The binder, a nanobody, covers a surface of neighboring beta strands and their connecting loops on a FecR domain-containing protein from Hydrogenophaga. The surface mixes hydrophobic and charged side chains with exposed backbone. All structures and changes in binding described here are computational predictions, not measurements.

Target sequence: MRALIALSLALGLSSISSLSTAQSVLPESSRIGTFKQVEGEAWVGPAASRRTASSGDGVQVSDRLTTGKAGAATITLKDGTILTMGPDTAMDLSQFAFDSTTQEGNFLLDLLQGSVRVVTGLLGKVNPELFKVKTPTSVVGVRGTDFIVETEAAR

Starting nanobody: QVQLQESGGGLVQAGGSLRLTCALSERTLSSYGLGWFRQPPGKEREFVASLGYSGRRTHYTDSVKGRFTISRDNAENTLYLQMNSLKTEDTAVYYCAAQRRGKVYSESAFDYWGQGTQVTVSS

Co-folded model of the target and the binder:
């Protein structure tokens, strides 16, 4: 009795499932802003799982944005706020809400190190008390229509 | 008290270059956040460039990025603004400014100001 083993090559299932696909392309409904320009190296996403940032990429609440030692990045938020990151900068987009009909909302930026130039949009003009830049040592409110906040890293 | 003195302004054709110089009376330039501002004819004074007290972090208004460079020389106690590829809209009175180590760089945050130097760019 000779058993012929039939060679059943099942073509591999492409289990590309993958994971983190949502981190590479943001739905329009979750996007709070867009990278307008990137110079040198910049990254976006959760601190443990960052991805390279390019012009046109979206940002969302809870993203960490970083620039390299010679990097810079400009981000435009949905309320028209323009953020320009200096070199060696790390910041979290911790809170953002904006209703384009009522022009109400709030913004909290955690500047962990480096510098950011802020050109205010509607949130900073209409509700300046709800627009804040937090550093390791202070909370900075709106300081005119165009201002820069600089800090060193904690410790 | 800190005294600031700008120099290097003048008349230049569009496409040309100028270097503005700001001499500070203080010995320790690295104790200050530094900036350049300008007031175009008939307009409010506006931000041009800043240099953090570490000497590393620079910011520029969008219209001058890639054309202007802020720098300092600690040994000469001097702040510079190198202006290349000048345009007629760069015509303004240029001011240097200084603040003791602060975290915010806005016009109101600067304590010490120069008297200004005129830059005129002709077409």
């Amino acid at each position: 009795m000779r058993a012929l083993i039939a060679l059943s090559l099942a073509l591999g299932l492409s289990s590309i499932s993958s994971l983190s696909t949502a981190q590479s392309v943001l739905p329009e409904s979750s996007r709070i802003g867009t990278f307008k320009q990137v110079e040198g190296e910049a990254w976006v996403g959760p601190a443990a799982s960052r991805r390279t940032a390019s012009s046109g990429d979206g940002v969302q609440v809870s993203d960490r944005l970083t620039t390299g030692k010679a990097g810079a990045a400009t981000i435009t938020l949905k309320d028209g706020t323009i953020l320009t990151m200096g070199p060696d900068t790390a910041m979290d987009l911790s809170q953002f809400a904006f209703d384009s009909t009522t022009q109400e909302g709030n913004f909290l930026l955690d500047l962990l190190q480096g510098s950011v130039r802020v050109v205010t949009g509607l949130l900073g003009k209409v509700n300046p008390e709800l627009f804040k830049v937090k550093t390791p040592t202070s909370v900075v409110g709106v300081r005119g229509t165009d201002f820069i906040v600089e800090t060193e890293a904690a410790r | 008290q800190v005294q600031l003195q700008e120099s290097g302004g003048g008349l230049v054709q569009a496409g040309g270059s100028l270097r503005l110089t700001c001499a500070l009376s203080e010995r320790t330039l690295s104790s200050y956040g530094l900036g350049w501002f300008r007031q175009p004819p008939g307009k409010e004074r506006e931000f041009v460039a800043s240099l953090g007290y570490s000497g590393r972090r620079t910011h520029y208004t969008d219209s001058v990025k890639g054309r202007f460079t802020i720098s300092r020389d600690n040994a000469e106690n001097t702040l510079y603004l190198q202006m290349n590829s000048l345009k007629t809209e760069d015509t303004a009175v240029y001011y240097c400014a200084a603040q003791r180590r602060g975290k915010v760089y806005s016009e109101s945050a600067f304590d010490y100001w120069g008297q200004g130097t005129q830059v005129t760019v002709s077409s």

Residues are numbered sequentially along each chain, not by an antibody scheme. Each variant is made from the running best, initially this starting nanobody, and compared with it.

What happens when the binder's CDR3 takes Gly102 to Ala and Ser106 to Pro? Gly102 grazes the target's Glu150, and Ser106 rests against its Phe147. The predicted effect is strongly negative, and the variant has no reliable placement on the target. Proline may distort the loop, but the two substitutions cannot be judged separately.

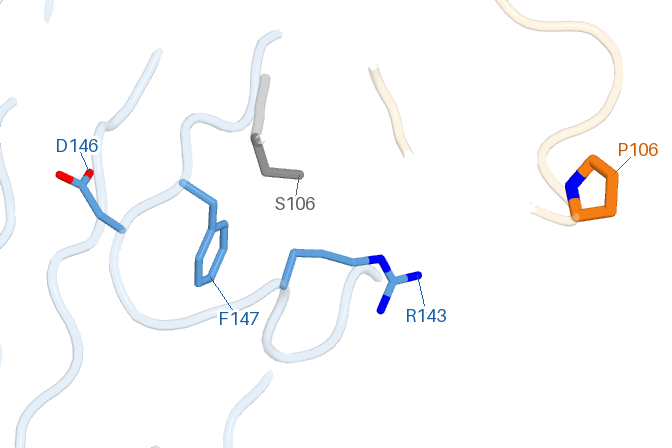
Ser106 to Pro, overlaid on the earlier pose near Arg143, Asp146 and Phe147, with the old side chain gray, the new one orange and target residues blue. Dashes in these pictures mark polar contacts in a single prediction; the text counts only contacts that most of the models share.

How does His59 to Leu in CDR2 fare? The histidine hydrogen-bonds to the target's Ser115 and lies against Ser115, Val116, Arg117 and Ile148. This substitution is expected to hurt badly. No dependable binding mode emerges, perhaps because leucine has neither the flat ring nor the polar nitrogens that suit this site.

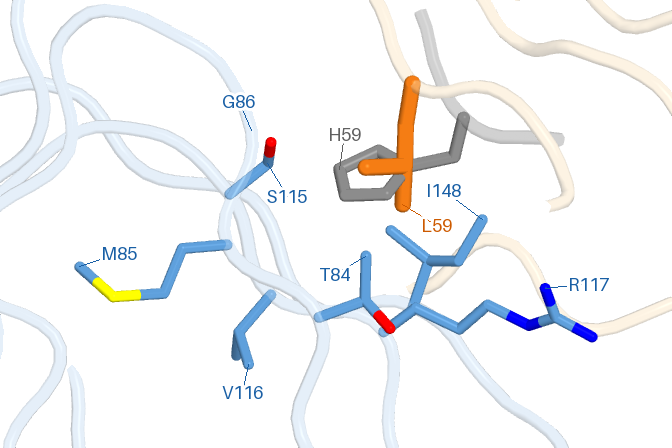
His59 to Leu, with target residues including Ser115, Val116, Arg117 and Ile148.

What about Tyr105 to Lys with Ser106 to His in CDR3? Tyr105 pairs its backbone with the target's Ile148, leans on Ile148 and Glu150, and hydrogen-bonds to Glu150, while Ser106 meets Phe147. The pair has a large negative predicted effect, leaving the docking uncertain. Losing the tyrosine ring or crowding position 106 could each be responsible.

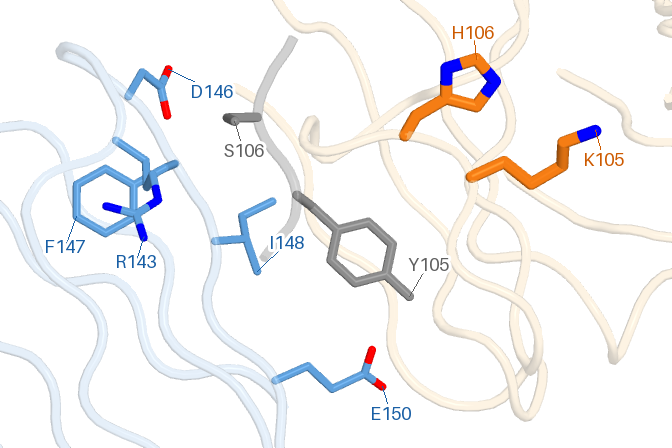
Tyr105 to Lys and Ser106 to His, overlaid on the earlier pose near Phe147, Ile148 and Glu150.

What does Thr58 to Trp do in CDR2? The threonine only brushes the target's Pro87. The change is expected to help, and this variant becomes the running best. Trp58 now lies against Pro87, and a broad aromatic face on a proline ring plausibly explains the gain. Elsewhere, the binder's Val104 gains contact with Phe147, while its Asp62 loses a salt bridge to Arg117.

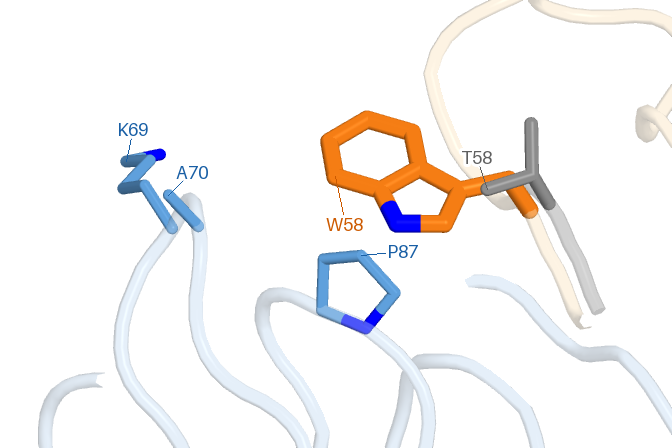
Thr58 to Trp beside the target's Lys69, Ala70 and Pro87.

With Trp58 in place, what follows from Arg57 to Val next door? The arginine hydrogen-bonds to the backbone of the target's Pro87 and Asp88 and touches Gly114 and Glu150. The predicted effect is sharply negative. The binder finds no convincing position, probably because short, uncharged valine cannot reach or complement this acidic region.

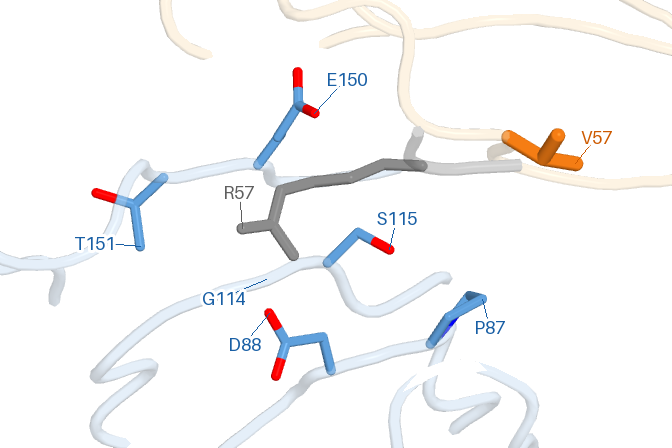
Arg57 to Val, with target residues including Pro87, Asp88, Gly114 and Glu150.

How does the binder respond to Arg57 to Lys together with His59 to Asp? Arg57 has the contacts just described, and His59 sits in the target's Ser115 to Arg117 patch. Together they are expected to hurt greatly, and no trustworthy complex forms. Lysine keeps the positive charge, so the likelier problem is aspartate, which puts a charge where a ring lay against Val116 and Ile148.

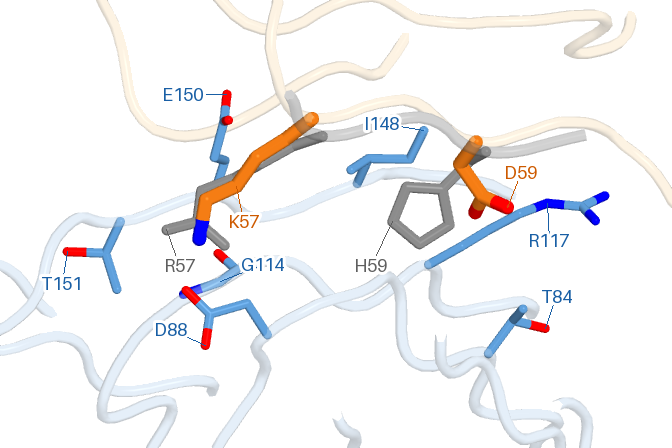
His59 to Asp and Arg57 to Lys, with target residues including Asp88, Arg117, Ile148 and Glu150.

What comes of Tyr105 to Trp alone? This is the CDR3 tyrosine that engages the target's Ile148 and Glu150. A large negative effect is predicted, with no settled pose. Aromatic character is apparently not enough: the bulkier indole may fit poorly and disturb the backbone pairing.

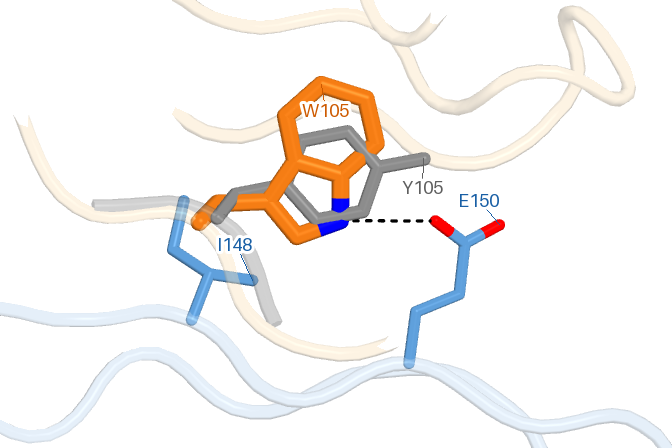
Tyr105 to Trp beside the target's Ile148 and Glu150.

What if Arg57 to Lys is paired with Lys103 to Asn in CDR3? Arg57 reaches the target's Pro87 and Asp88 backbone, while Lys103 hydrogen-bonds to Thr137, touches Ser138 and pairs its backbone with Glu150. Here the predicted effect is positive, and both substitutions enter the running best. Lys57 forms a salt bridge with Glu152 and lies along Gly114, Ser115 and Glu150. Asn103 keeps the backbone bond and rests against Glu150. The salt bridge may contribute, although neither substitution is tested alone. Lysine's acceptability here also points to Asp59 as the earlier pair's problem.

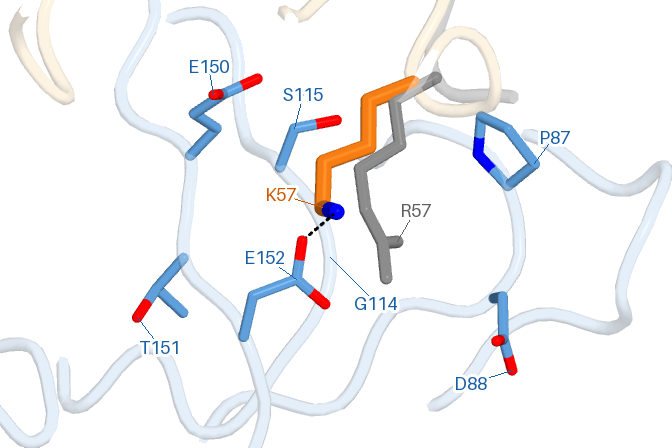
Arg57 to Lys, with target residues including Gly114, Ser115, Glu150 and Glu152.

What is the effect of Trp58 to Arg? The binder's tryptophan covers the target's Pro87. Arginine is expected to hurt severely, and the model cannot place this variant with confidence. It gives up the aromatic face and may bring an unwelcome positive charge near the target's Lys69.

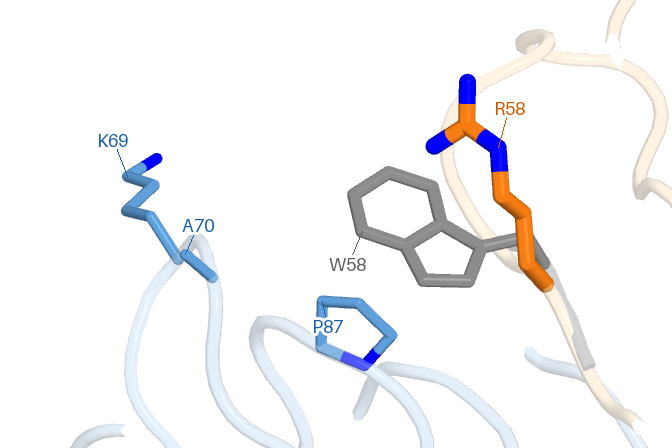
Trp58 to Arg beside the target's Lys69, Ala70 and Pro87.

How do Ser106 to Gln and Glu107 to Ala in CDR3 perform? Ser106 touches the target's Phe147, whereas Glu107 has no lasting target contact. The predicted effect is heavily negative, and the pose becomes unreliable. Glutamine may be too large beside Phe147, though Glu107 could also matter for the loop's shape.

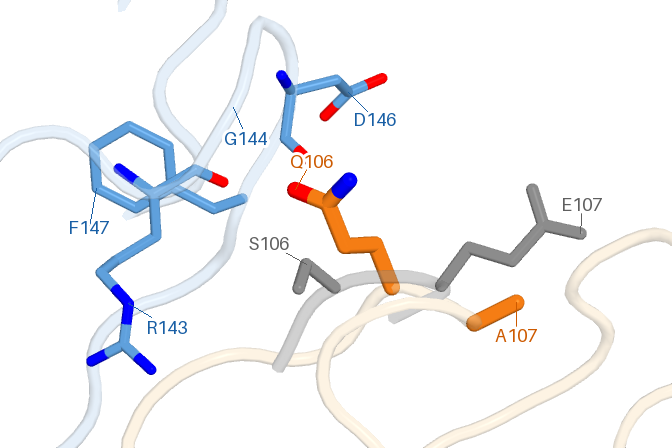
Ser106 to Gln and Glu107 to Ala near the target's Arg143, Asp146 and Phe147.

Where does Lys57 to Val lead? The binder's lysine runs along the target's Gly114, Ser115 and Glu150 to pair with Glu152. The substitution is expected to hurt a great deal, yielding no credible arrangement. Valine has now fared poorly in place of both arginine and lysine, suggesting a need for length and positive charge.

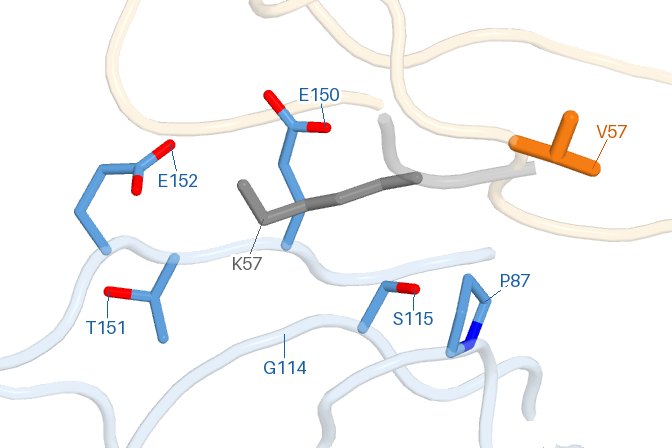
Lys57 to Val, overlaid on the earlier pose near Gly114, Ser115, Glu150 and Glu152.

What about Arg56 to Trp in CDR2 with Asn103 to Val in CDR3? Arg56 now just skims the target's Pro87, and Asn103 lies against Glu150 with their backbones hydrogen-bonded. The prediction is a large negative effect, without a clear docking position. Valine can make the same backbone bond in principle, so its branched, nonpolar side chain or the bulk of Trp56 may be at fault.

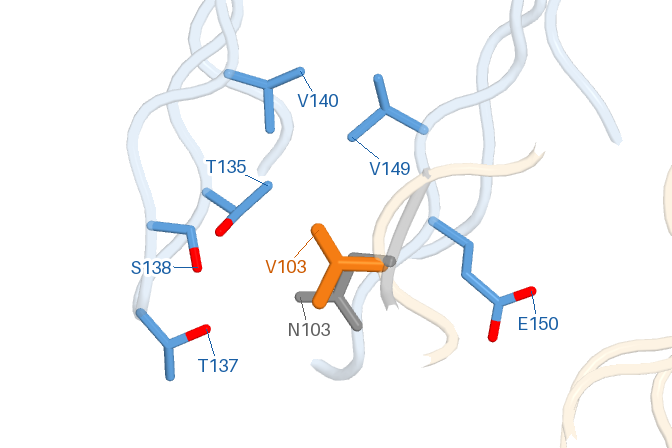
Asn103 to Val, with target residues including Thr137, Ser138 and Glu150.

What does Gly102 to Arg do on its own? In the running best, this CDR3 glycine makes no consistent contact with the target. It is expected to help, so Arg102 is carried forward. The arginine only grazes Glu150, while the binder's framework residue Lys65 gains a hydrogen bond to the target's Thr74. These contacts do not clearly explain the gain.

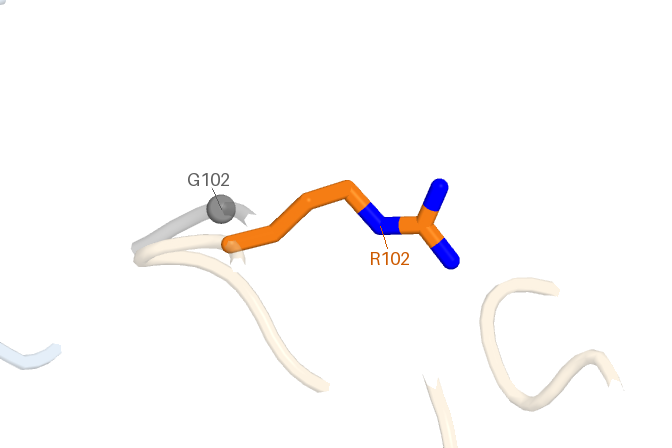
Gly102 to Arg, with no target residue close enough to be drawn.

How does Tyr53 to Pro in CDR2 combine with Ser106 to Asp in CDR3? Tyr53 leans on the target's Glu150, and Ser106 on Phe147. The predicted effect is strongly negative, and no well-defined complex results. Aspartate may sit poorly against Phe147 and near the target's Asp146, but this variant alone cannot rule out the proline.

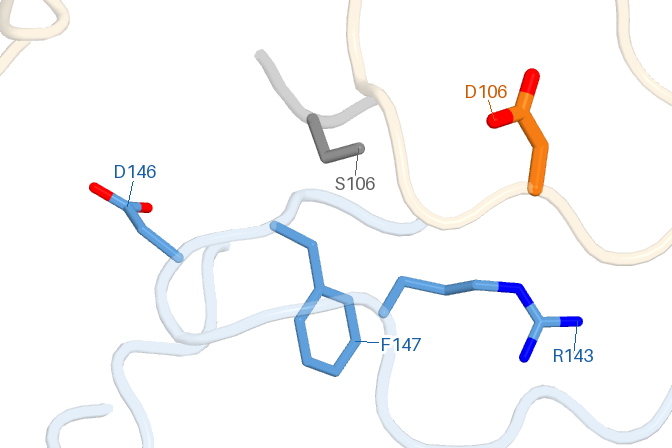
Ser106 to Asp, overlaid on the earlier pose near Arg143, Asp146 and Phe147.

And how does Tyr53 to Pro combine with Arg102 to Ser? The binder's Tyr53 rests on the target's Glu150, which Arg102 touches only lightly. This pair is expected to help and joins the running best. Both new residues merely brush Glu150, and the binder's Tyr105 loses its packing against Ile148 and its hydrogen bond to Glu150, so the contacts leave the gain unexplained. Since Pro53 is tolerated here, Asp106 is the likelier cause of the previous result.

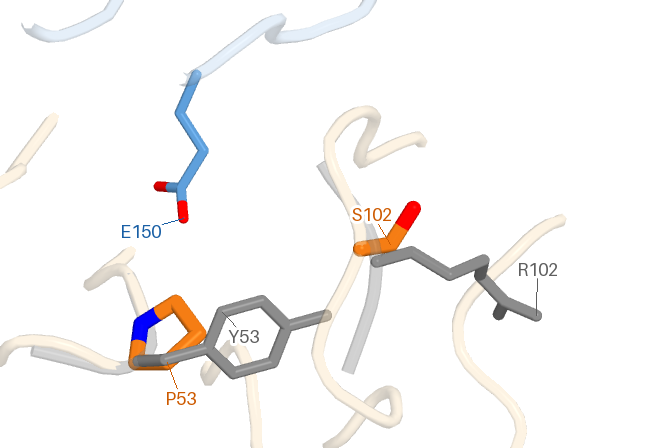
Tyr53 to Pro and Arg102 to Ser beside the target's Glu150.

This variant is the best overall, with a confidently modelled interface and a large predicted improvement over the start. It carries Tyr53 to Pro, Arg57 to Lys, Thr58 to Trp, Gly102 to Ser and Lys103 to Asn.

Final nanobody: QVQLQESGGGLVQAGGSLRLTCALSERTLSSYGLGWFRQPPGKEREFVASLGPSGRKWHYTDSVKGRFTISRDNAENTLYLQMNSLKTEDTAVYYCAAQRRSNVYSESAFDYWGQGTQVTVSS

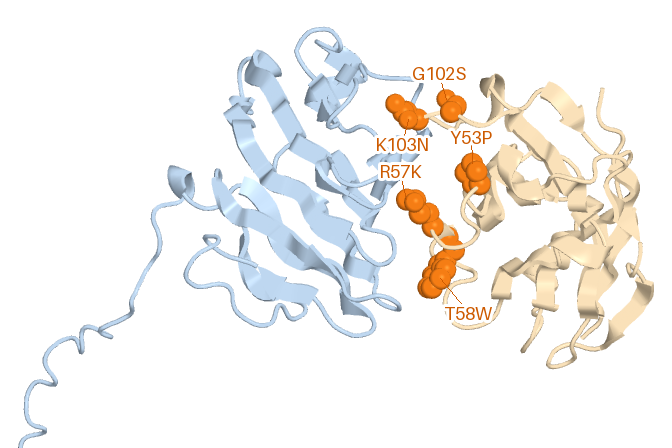
The final complex, with the target pale blue, the binder pale orange and side chains that differ from the start as orange spheres.

The predictions favor a binder that grips this target with both CDR2 and CDR3. In CDR2, they favor a long, positive side chain at 57 near the target's Glu150 and Glu152, tryptophan at 58 over Ala70 and Pro87, and histidine at 59 against Ser115 to Arg117 and Ile148. The binder's framework adds Phe47 against Arg117 and Ile148, with hydrogen bonds from Tyr60 to Arg117 and Lys65 to Thr74.

In CDR3, the favored design pairs the backbones of Asn103 and Tyr105 with the target's Glu150 and Ile148. Polar Asn103 also hydrogen-bonds to Ser138, Val104 meets Val140 and Arg143, and small Ser106 sits against Phe147. Binder positions 53 and 102 appear more forgiving. The predictions argue against valine at 57, arginine at 58, leucine or probably aspartate at 59, and tryptophan at 105. Every variant that replaces Ser106 also fares poorly, though always alongside another substitution, so keeping that serine is the cautious choice.